Substitutions in a minibinder against a glycolipid-binding domain-containing protein

The starting design is a 94-residue helical minibinder that rests its first and fifth helices against a glycolipid-binding domain-containing protein from Microbacteriaceae. All structures and binding effects described here are calculated and have yet to be tested by experiment.

Target sequence: MRLTTLPGGASWTHTGVRAGFEVAFFQVLSGGHRLTGHTTAHESSALWSVGYDVSVDRSWTTVAVQASSLTNTGRSEVTLARDDAGRWTVNGEPRPELDGCVDVDFESSAVTNTLPVHRLDFIEGVGVDVPAAFVRAEDLRVERLEQRYTLIDAGPDLMVFHYESSTFEFTCDLRYDSSGLVLEYPGIAIRES

Starting binder sequence: SLTPEEGRRLRELLRQALEALERISPEEAREAAETFRQAVRALIAGDERRFEELMGRFSPELRRIFGEIFELLEGEDANPQFAAYFLIDKAERM

The two are predicted to dock like this:
């Protein structure tokens, strides 16, 4: 692992399509890590807030996820689990279309993009397919996300990944600090602390 | 990245776009959102002829709103792509 120690917490401002703020906290546990946070947004005609709790094992493999949302129309909750065989459940129901995904990814958050960066050893210029269990911001609906990360610059204080999502036809260059947390997610978020 | 003022303008234009899409049929709204996504592809690819063709398919109201969005986001790659994703997602919920 080339990454420095995660901070106790971090924060981001949402940019572009949404205006809002995210705070997150990182715990080191005997069995892995726990990432908890809250993220808020105004998106033109929508307001939402999402709280999440992600548990990963020592290999940074997602084990359990809990999230809740609040919007004008009510509250939603979701629980995801991934077993030792890599099978996912969403609210207790098997979801085989998520087989092969190892990470959770929240539409609402810049934090979960840290998961593949901590889990995988990237070779500069070599793209890695990183499909994810993708959780939508407002209703917390879960679907498969196809994405690809390519390390394009690795310095002591900054890493840059070319990010591609074929599912959403989106590409950008993600900038990370030495701890593996996002500094800039173009169109989505900028690190505040 | 957008300045706070530019971000506010983008969100207002997207709000206007959603209001316009809600006044037409769900099928027409989905088609308009897909046309917007194709216009984003053309813009990023530098295909000016295709971009103008796609812009010509919109109603006058939508062409004005989307034209302002593209002008605001000139030189941006990520924000037009997210705007397309946003519009597609919202249109499917209509």
């Amino acid at each position: 692992m080339r990454l420095t120690t995660l901070p106790g917490g971090a924060s981001w401002t949402h940019t572009g399509v949404r205006a809002g703020f995210e705070v997150a906290f990182f715990q080191v546990l005997s069995g892995g890590h726990r990432l908890t946070g809250h993220t808020t947004a105004h998106e033109s005609s929508a307001l939402w807030s999402v709280g999440y709790d992600v548990s990963v094992d020592r290999s940074w493999t997602t084990v359990a996820v809990q999230a809740s949302s609040l919007t004008n129309t009510g509250r939603s909750e979701v629980t995801l689990a991934r077993d030792d065989a890599g099978r996912w459940t969403v609210n207790g129901e098997p979801r085989p279309e998520l087989d092969g995904c190892v990470d959770v990814d929240f539409e609402s958050s810049a934090v979960t993009n840290t998961l593949p960066v901590h889990r995988l050893d990237f070779i500069e210029g070599v793209g890695v397919d990183v499909p994810a269990a993708f959780v939508r911001a407002e209703d917390l609906r879960v679907e498969r996300l196809e994405q690809r990360y390519t390390l394009i610059d690795a310095g002591p204080d900054l890493m840059v990944f070319h990010y591609e999502s074929s599912t959403f036809e989106f590409t950008c260059d993600l900038r990370y600090d030495s701890s593996g947390l996002v500094l800039e997610y173009p169109g989505i978020a900028i690190r505040e602390s | 990245s957008l300045t706070p003022e530019e971000g506010r303008r983008l969100r207002e234009l997207l709000r206007q776009a959603l209001e316009a899409l809600e006044r037409i049929s769900p099928e027409e709204a989905r088609e308009a959102a897909e046309t917007f996504r194709q216009a984003v592809r053309a813009l990023i690819a530098g295909d000016e002829r295709r971009f103008e063709e796609l812009m010509g398919r919109f109603s006058p109201e939508l062409r004005r709103i989307f034209g302002e969005i593209f002008e605001l986001l000139e030189g941006e790659d990520a924000n037009p792509q997210f705007a397309a994703y946003f519009l597609i997602d919202k249109a499917e919920r209509m």

On binder helix 1, L10, R11 and L14 lie against the target loop around V17. On helix 5, A78, Q81 and F82 gather around target F170, Y85 meets target E107, R136 and F168, and D89 and K90 pair with target R136 and E138, respectively. Helix 2 adds a salt bridge from R41 to target E169. Each mutant is compared with the reference, the best design so far, and all substitutions are in the binder.

L18M/R41I/Q81A is predicted to impair binding severely. The mutant cannot be placed reliably on the target. Isoleucine cannot keep the salt bridge to target E169, and alanine lacks the amide that bonds to the backbone of target T171. These losses may matter more than replacing L18, which only grazes target S45.

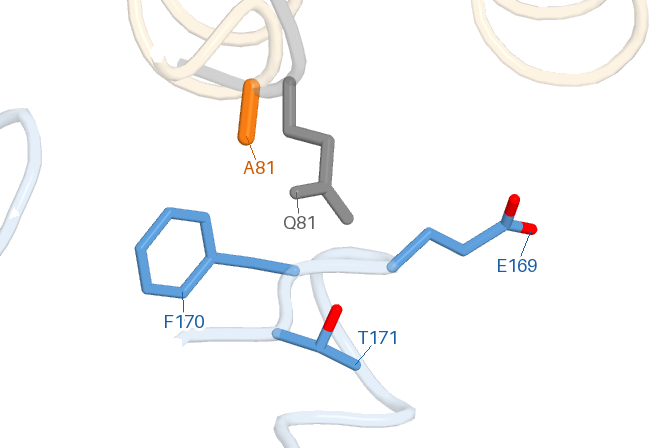
Q81A, overlaid on the reference pose near target E169, F170 and T171, with the old side chain gray, the new one orange and target residues blue. Throughout, dashed lines are the polar contacts of just the one model drawn; some don't hold up in repeat predictions, and the text doesn't count them.

L10T/R11M is strongly disfavored by the calculation, which finds no dependable binding mode. In the reference, L10 covers target G16 and V17, while R11 lies along target V17 to A19 and hydrogen-bonds to the G16 backbone. Threonine offers less nonpolar surface, and the methionine side chain cannot donate that bond.

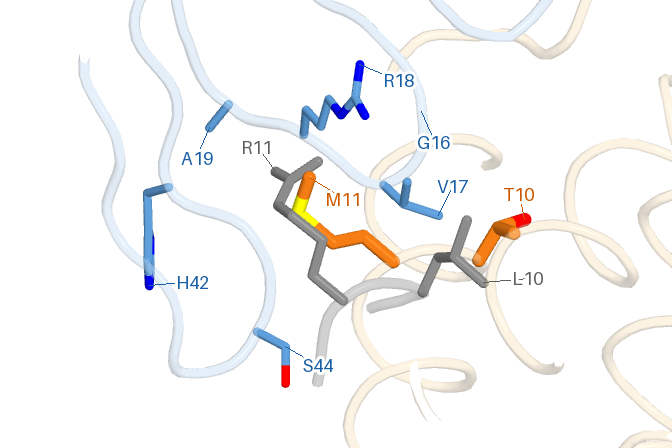
L10T and R11M beside target G16 to A19, H42 and S44.

R11A/A78Y/K90E is predicted to bind far more weakly. Its placement is uncertain, but each change has a plausible cost. Alanine gives up the reach of R11, tyrosine adds bulk against target F170 and P186, and glutamate puts a negative charge where K90 paired with target E138.

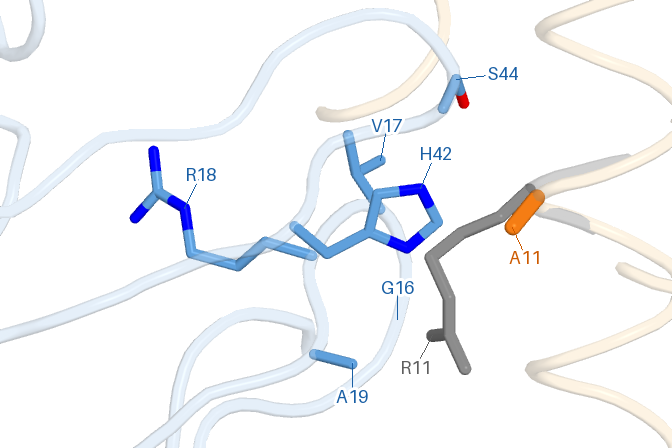
R11A, overlaid on the reference pose beside target G16 to A19, H42 and S44.

L2F/A78E is predicted to destabilize the complex greatly, leaving no well-defined pose. L2, in a binder loop, only brushes target G16. A78 sits against target F170 and P186, nonpolar neighbors that may accommodate a carboxylate poorly.

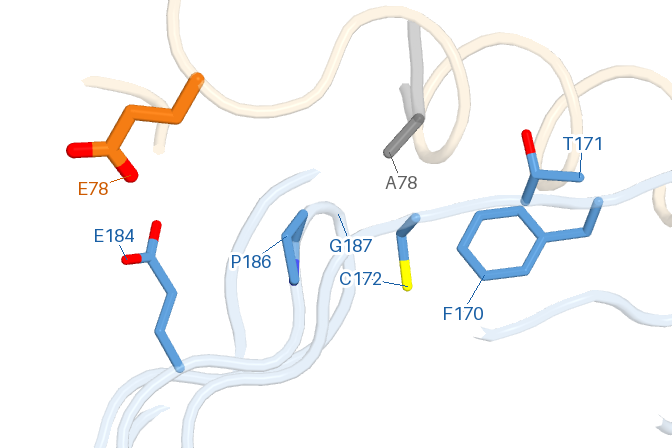
A78E, overlaid on the reference pose near target F170, E184 and P186.

With F82T/A83M/Y85V, the modelled interface deteriorates sharply and the binder has no reliable position. Helix 5 loses the ring of F82, which covers target F170, G187 and I188, and that of Y85, which meets target E107 and F168. The smaller replacements may leave gaps, while methionine adds bulk near target V17.

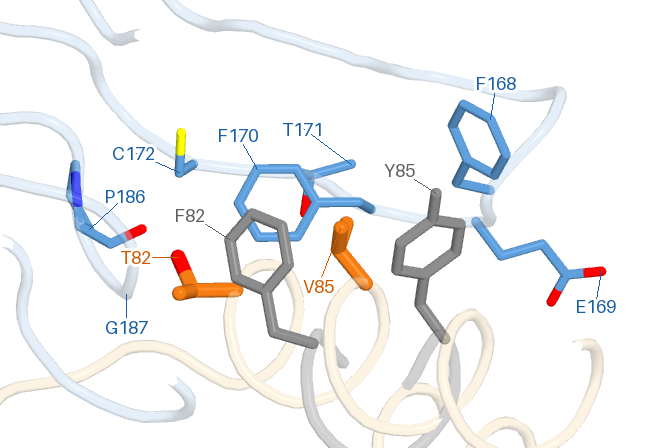
F82T and Y85V, overlaid on the reference pose near target F168, F170 and G187.

Q81F/F82Q is predicted to impair binding. F81 still touches target F170 but loses the hydrogen bond to the target T171 backbone. Q82 keeps the neighbors of F82 while presenting a polar amide to a largely nonpolar patch, and A78 loses contact with target F170. These costs seem to outweigh a new salt bridge from binder R37 to target E169.

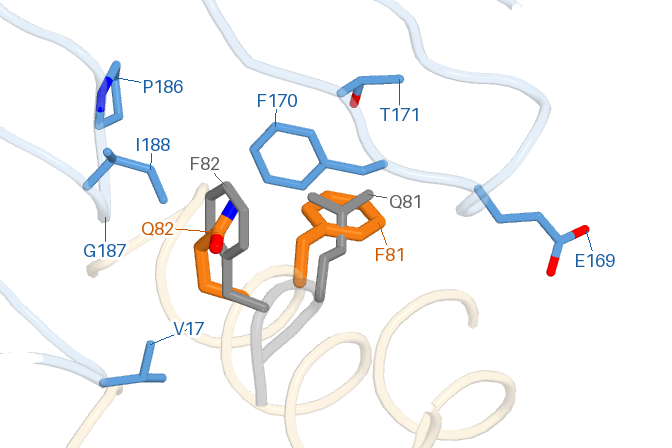
Q81F and F82Q among target V17, F170, T171, G187 and I188.

R15M/R41A is predicted to bind more weakly. M15, on helix 1, makes fuller contact with target S44, but A41 gives up the salt bridge to target E169. Binder R37 takes over that pairing, yet A78 leaves target F170 and P186, and binder D77 approaches the like-charged target E184, suggesting a less favorable seating.

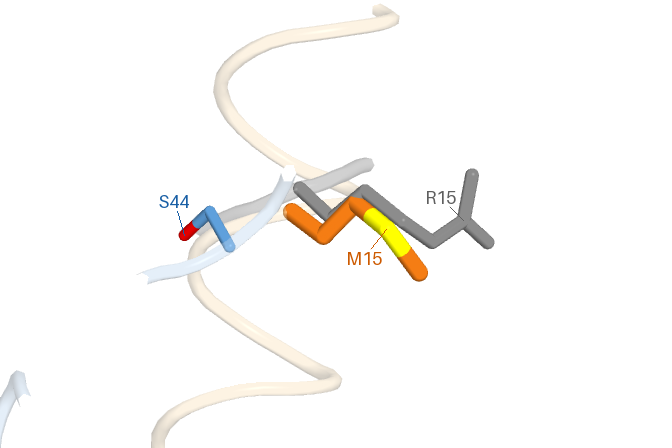
R15M beside target S44.

The calculation strongly disfavors R11K/Y85E/F86L and yields no trustworthy pose. Lysine keeps the charge of R11 but not its hydrogen-bonding geometry, and leucine offers target E43 less surface than F86 does. Glutamate at 85 replaces a ring with an acid that target E107 may repel.

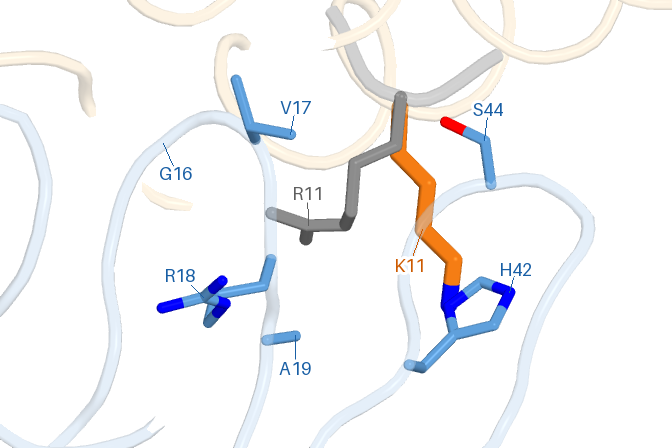
R11K, overlaid on the reference pose beside target G16 to A19, H42 and S44.

R41K/Y85F/R93Q leaves predicted binding essentially unchanged and is not retained. K41 preserves the salt bridge to target E169, and Q93 removes a positive charge near target R136 and R141. F85 stays against target F168 without the hydrogen bonds to target E107 and R136. The tyrosine hydroxyl may therefore be dispensable, although new salt bridges from binder R37 and D89 could mask its loss.

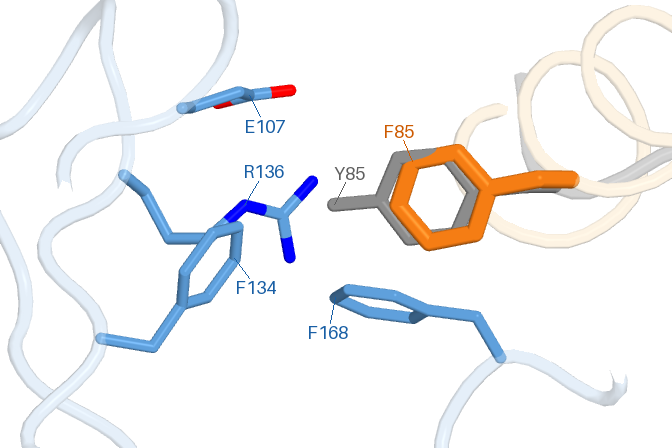
Y85F among target E107, F134, R136 and F168.

L43A/Y85W is predicted to improve binding and becomes the reference. W85 gives up the tyrosine's hydrogen bonds but lies against both R136 and F168 of the target, and a broad indole is well suited to arginine and aromatic neighbors. Binder R37 also settles against target E169 in a salt bridge. Binder position 43, on helix 2, makes no lasting target contact in either form, so tryptophan is the likelier cause, though it is not tested alone.

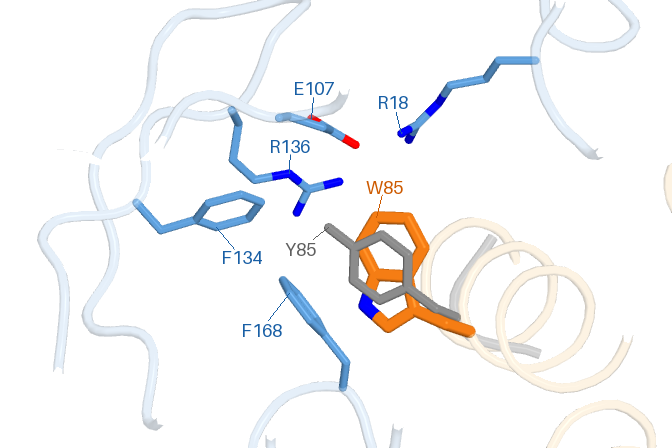
Y85W among target R18, E107, F134, R136 and F168.

On this background, L14W/R37W is predicted to bind much more weakly. No clear binding mode emerges. Tryptophan may be too large where L14 meets target V17, and at position 37 it cannot replace the charge pairing with target E169.

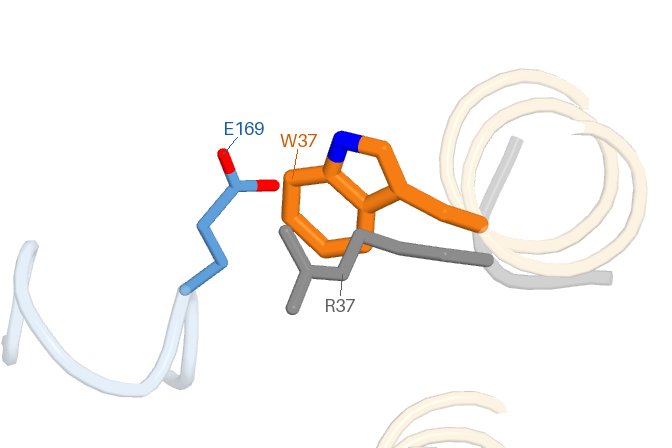
R37W, overlaid on the reference pose beside target E169.

The modelled interface deteriorates greatly with A78Q/Q81F/F86Y. Q78 trades target F170 for C172, while F81 loses the bond to the target T171 backbone and scarcely reaches F170. Y86 gains a hydrogen bond to target E43, but W85 loses its packing against target R136. A looser fit of helix 5 is a plausible explanation.

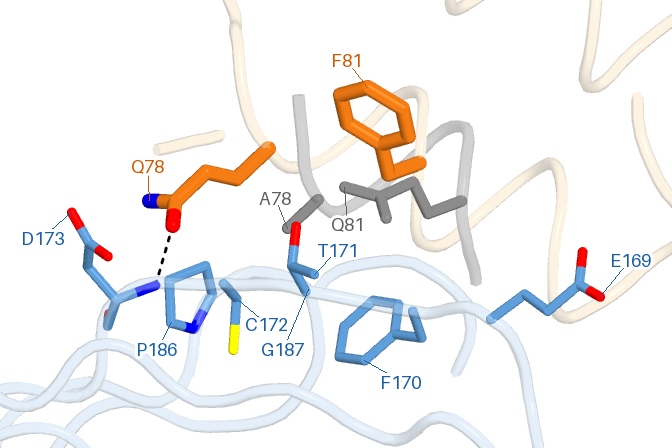
A78Q and Q81F near target F170, T171, C172 and P186.

L10I/R11Q/F86Y is predicted to destabilize the complex severely. I10 no longer rests on target G16 and V17, and Q11 bonds to the backbone of target G16 and R18 but stops packing against R18 and A19. Y86 again bonds to target E43. The added hydrogen bonds apparently cannot offset lost packing, which extends to binder R37, A78 and W85.

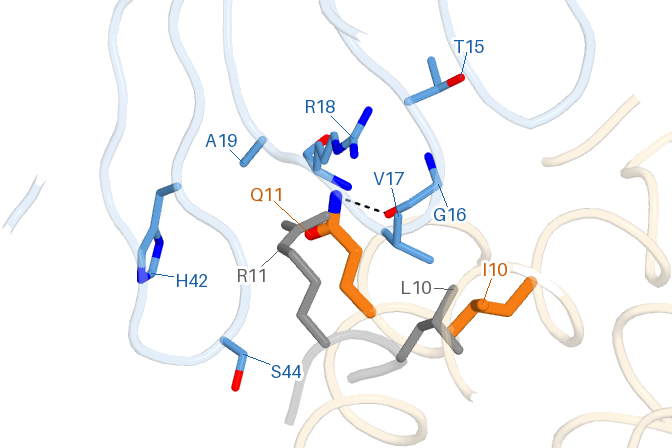
L10I and R11Q beside target T15 to A19, H42 and S44.

P80L/F82V/F86Y is predicted to bind more tightly and is carried forward in the new reference. Whereas F82 in the previous reference touches target V17 and I188, V82 also reaches F170 and G187, suggesting that a compact nonpolar side chain seats well here. Y86 keeps the contacts of F86 with target V17 and E43, and neither residue at 80 steadily touches the target. Removing the proline could affect helix 5 itself, so the gain cannot be assigned to one substitution.

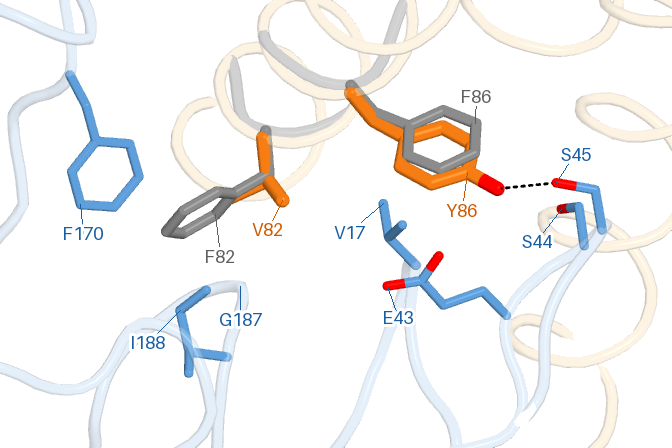
F82V and F86Y among target V17, E43, F170, G187 and I188.

R11M/N79G/K90H is heavily disfavored by the calculation. M11 still lies along target V17 to A19 and reaches H42, but loses the bond to the target G16 backbone. H90 forfeits the lysine's salt bridges to target E43 and E138. Position 79 has little target contact either way, though glycine may loosen helix 5.

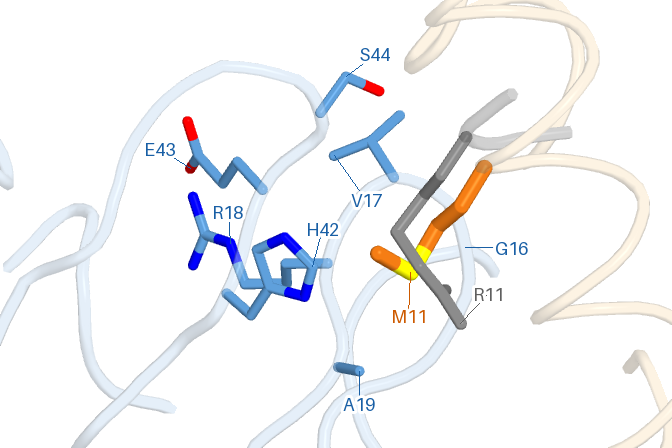
R11M beside target G16 to A19 and H42 to S44.

A large loss of binding is predicted for Q81Y/Y86V, whose placement remains unresolved. Tyrosine is unlikely to reproduce the glutamine's bond to the target T171 backbone, and valine may be too short to span target V17 and E43.

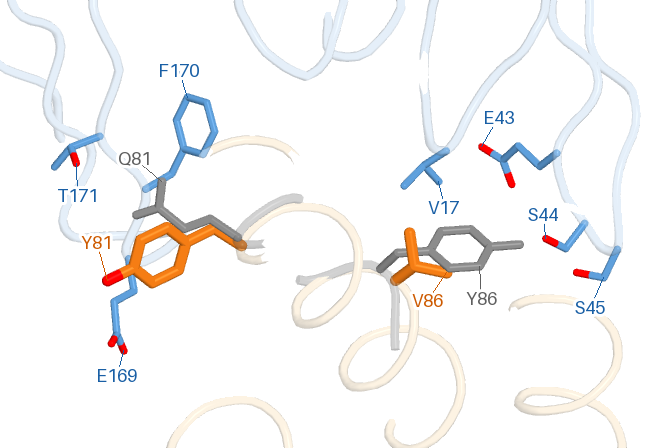
Q81Y and Y86V, overlaid on the reference pose near target V17, E43, F170 and T171.

R15Q/R37Y is predicted to impair binding. Q15 gains contact with target S44, and Y37 hydrogen-bonds to both the side chain and backbone of target E169. These neutral contacts may be worth less than the arginine's salt bridge, and A78 also slips off target F170.

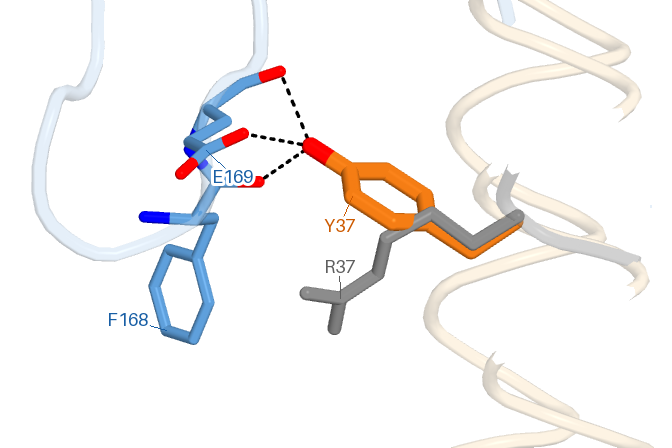
R37Y beside target F168 and E169.

The best design overall carries L43A/P80L/F82V/Y85W/F86Y. It is predicted to bind far more tightly than the starting design, with a confidently modelled interface.

Final binder sequence: SLTPEEGRRLRELLRQALEALERISPEEAREAAETFRQAVRAAIAGDERRFEELMGRFSPELRRIFGEIFELLEGEDANLQVAAWYLIDKAERM

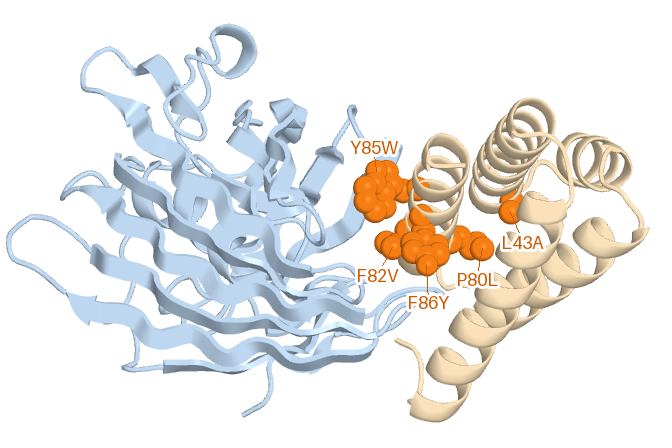
The final complex, with the target pale blue, the binder pale orange and side chains that differ from the start as orange spheres.

The predictions favor a binder whose helix 5 fits closely around target F170, with a small alanine at 78, glutamine at 81 to bond to the target T171 backbone, and a compact nonpolar valine at 82. Aromatic side chains are preferred further along, with tryptophan at 85 against target R136 and F168 and a ring at 86 across target V17 and E43. On helix 1, they favor leucines at 10 and 14 and arginine at 11, which combines packing with a bond to the target G16 backbone. Positive charges at binder 37, 41 and 90 complement target E169, E43 and E138.

Because every mutant combines substitutions, these preferences are inferences. The calculation disfavors mutants that replace R11 or Q81, enlarge A78 or L14, put a polar residue at 82, remove the ring at 85 or 86, or give up the positive charges facing the target's glutamates.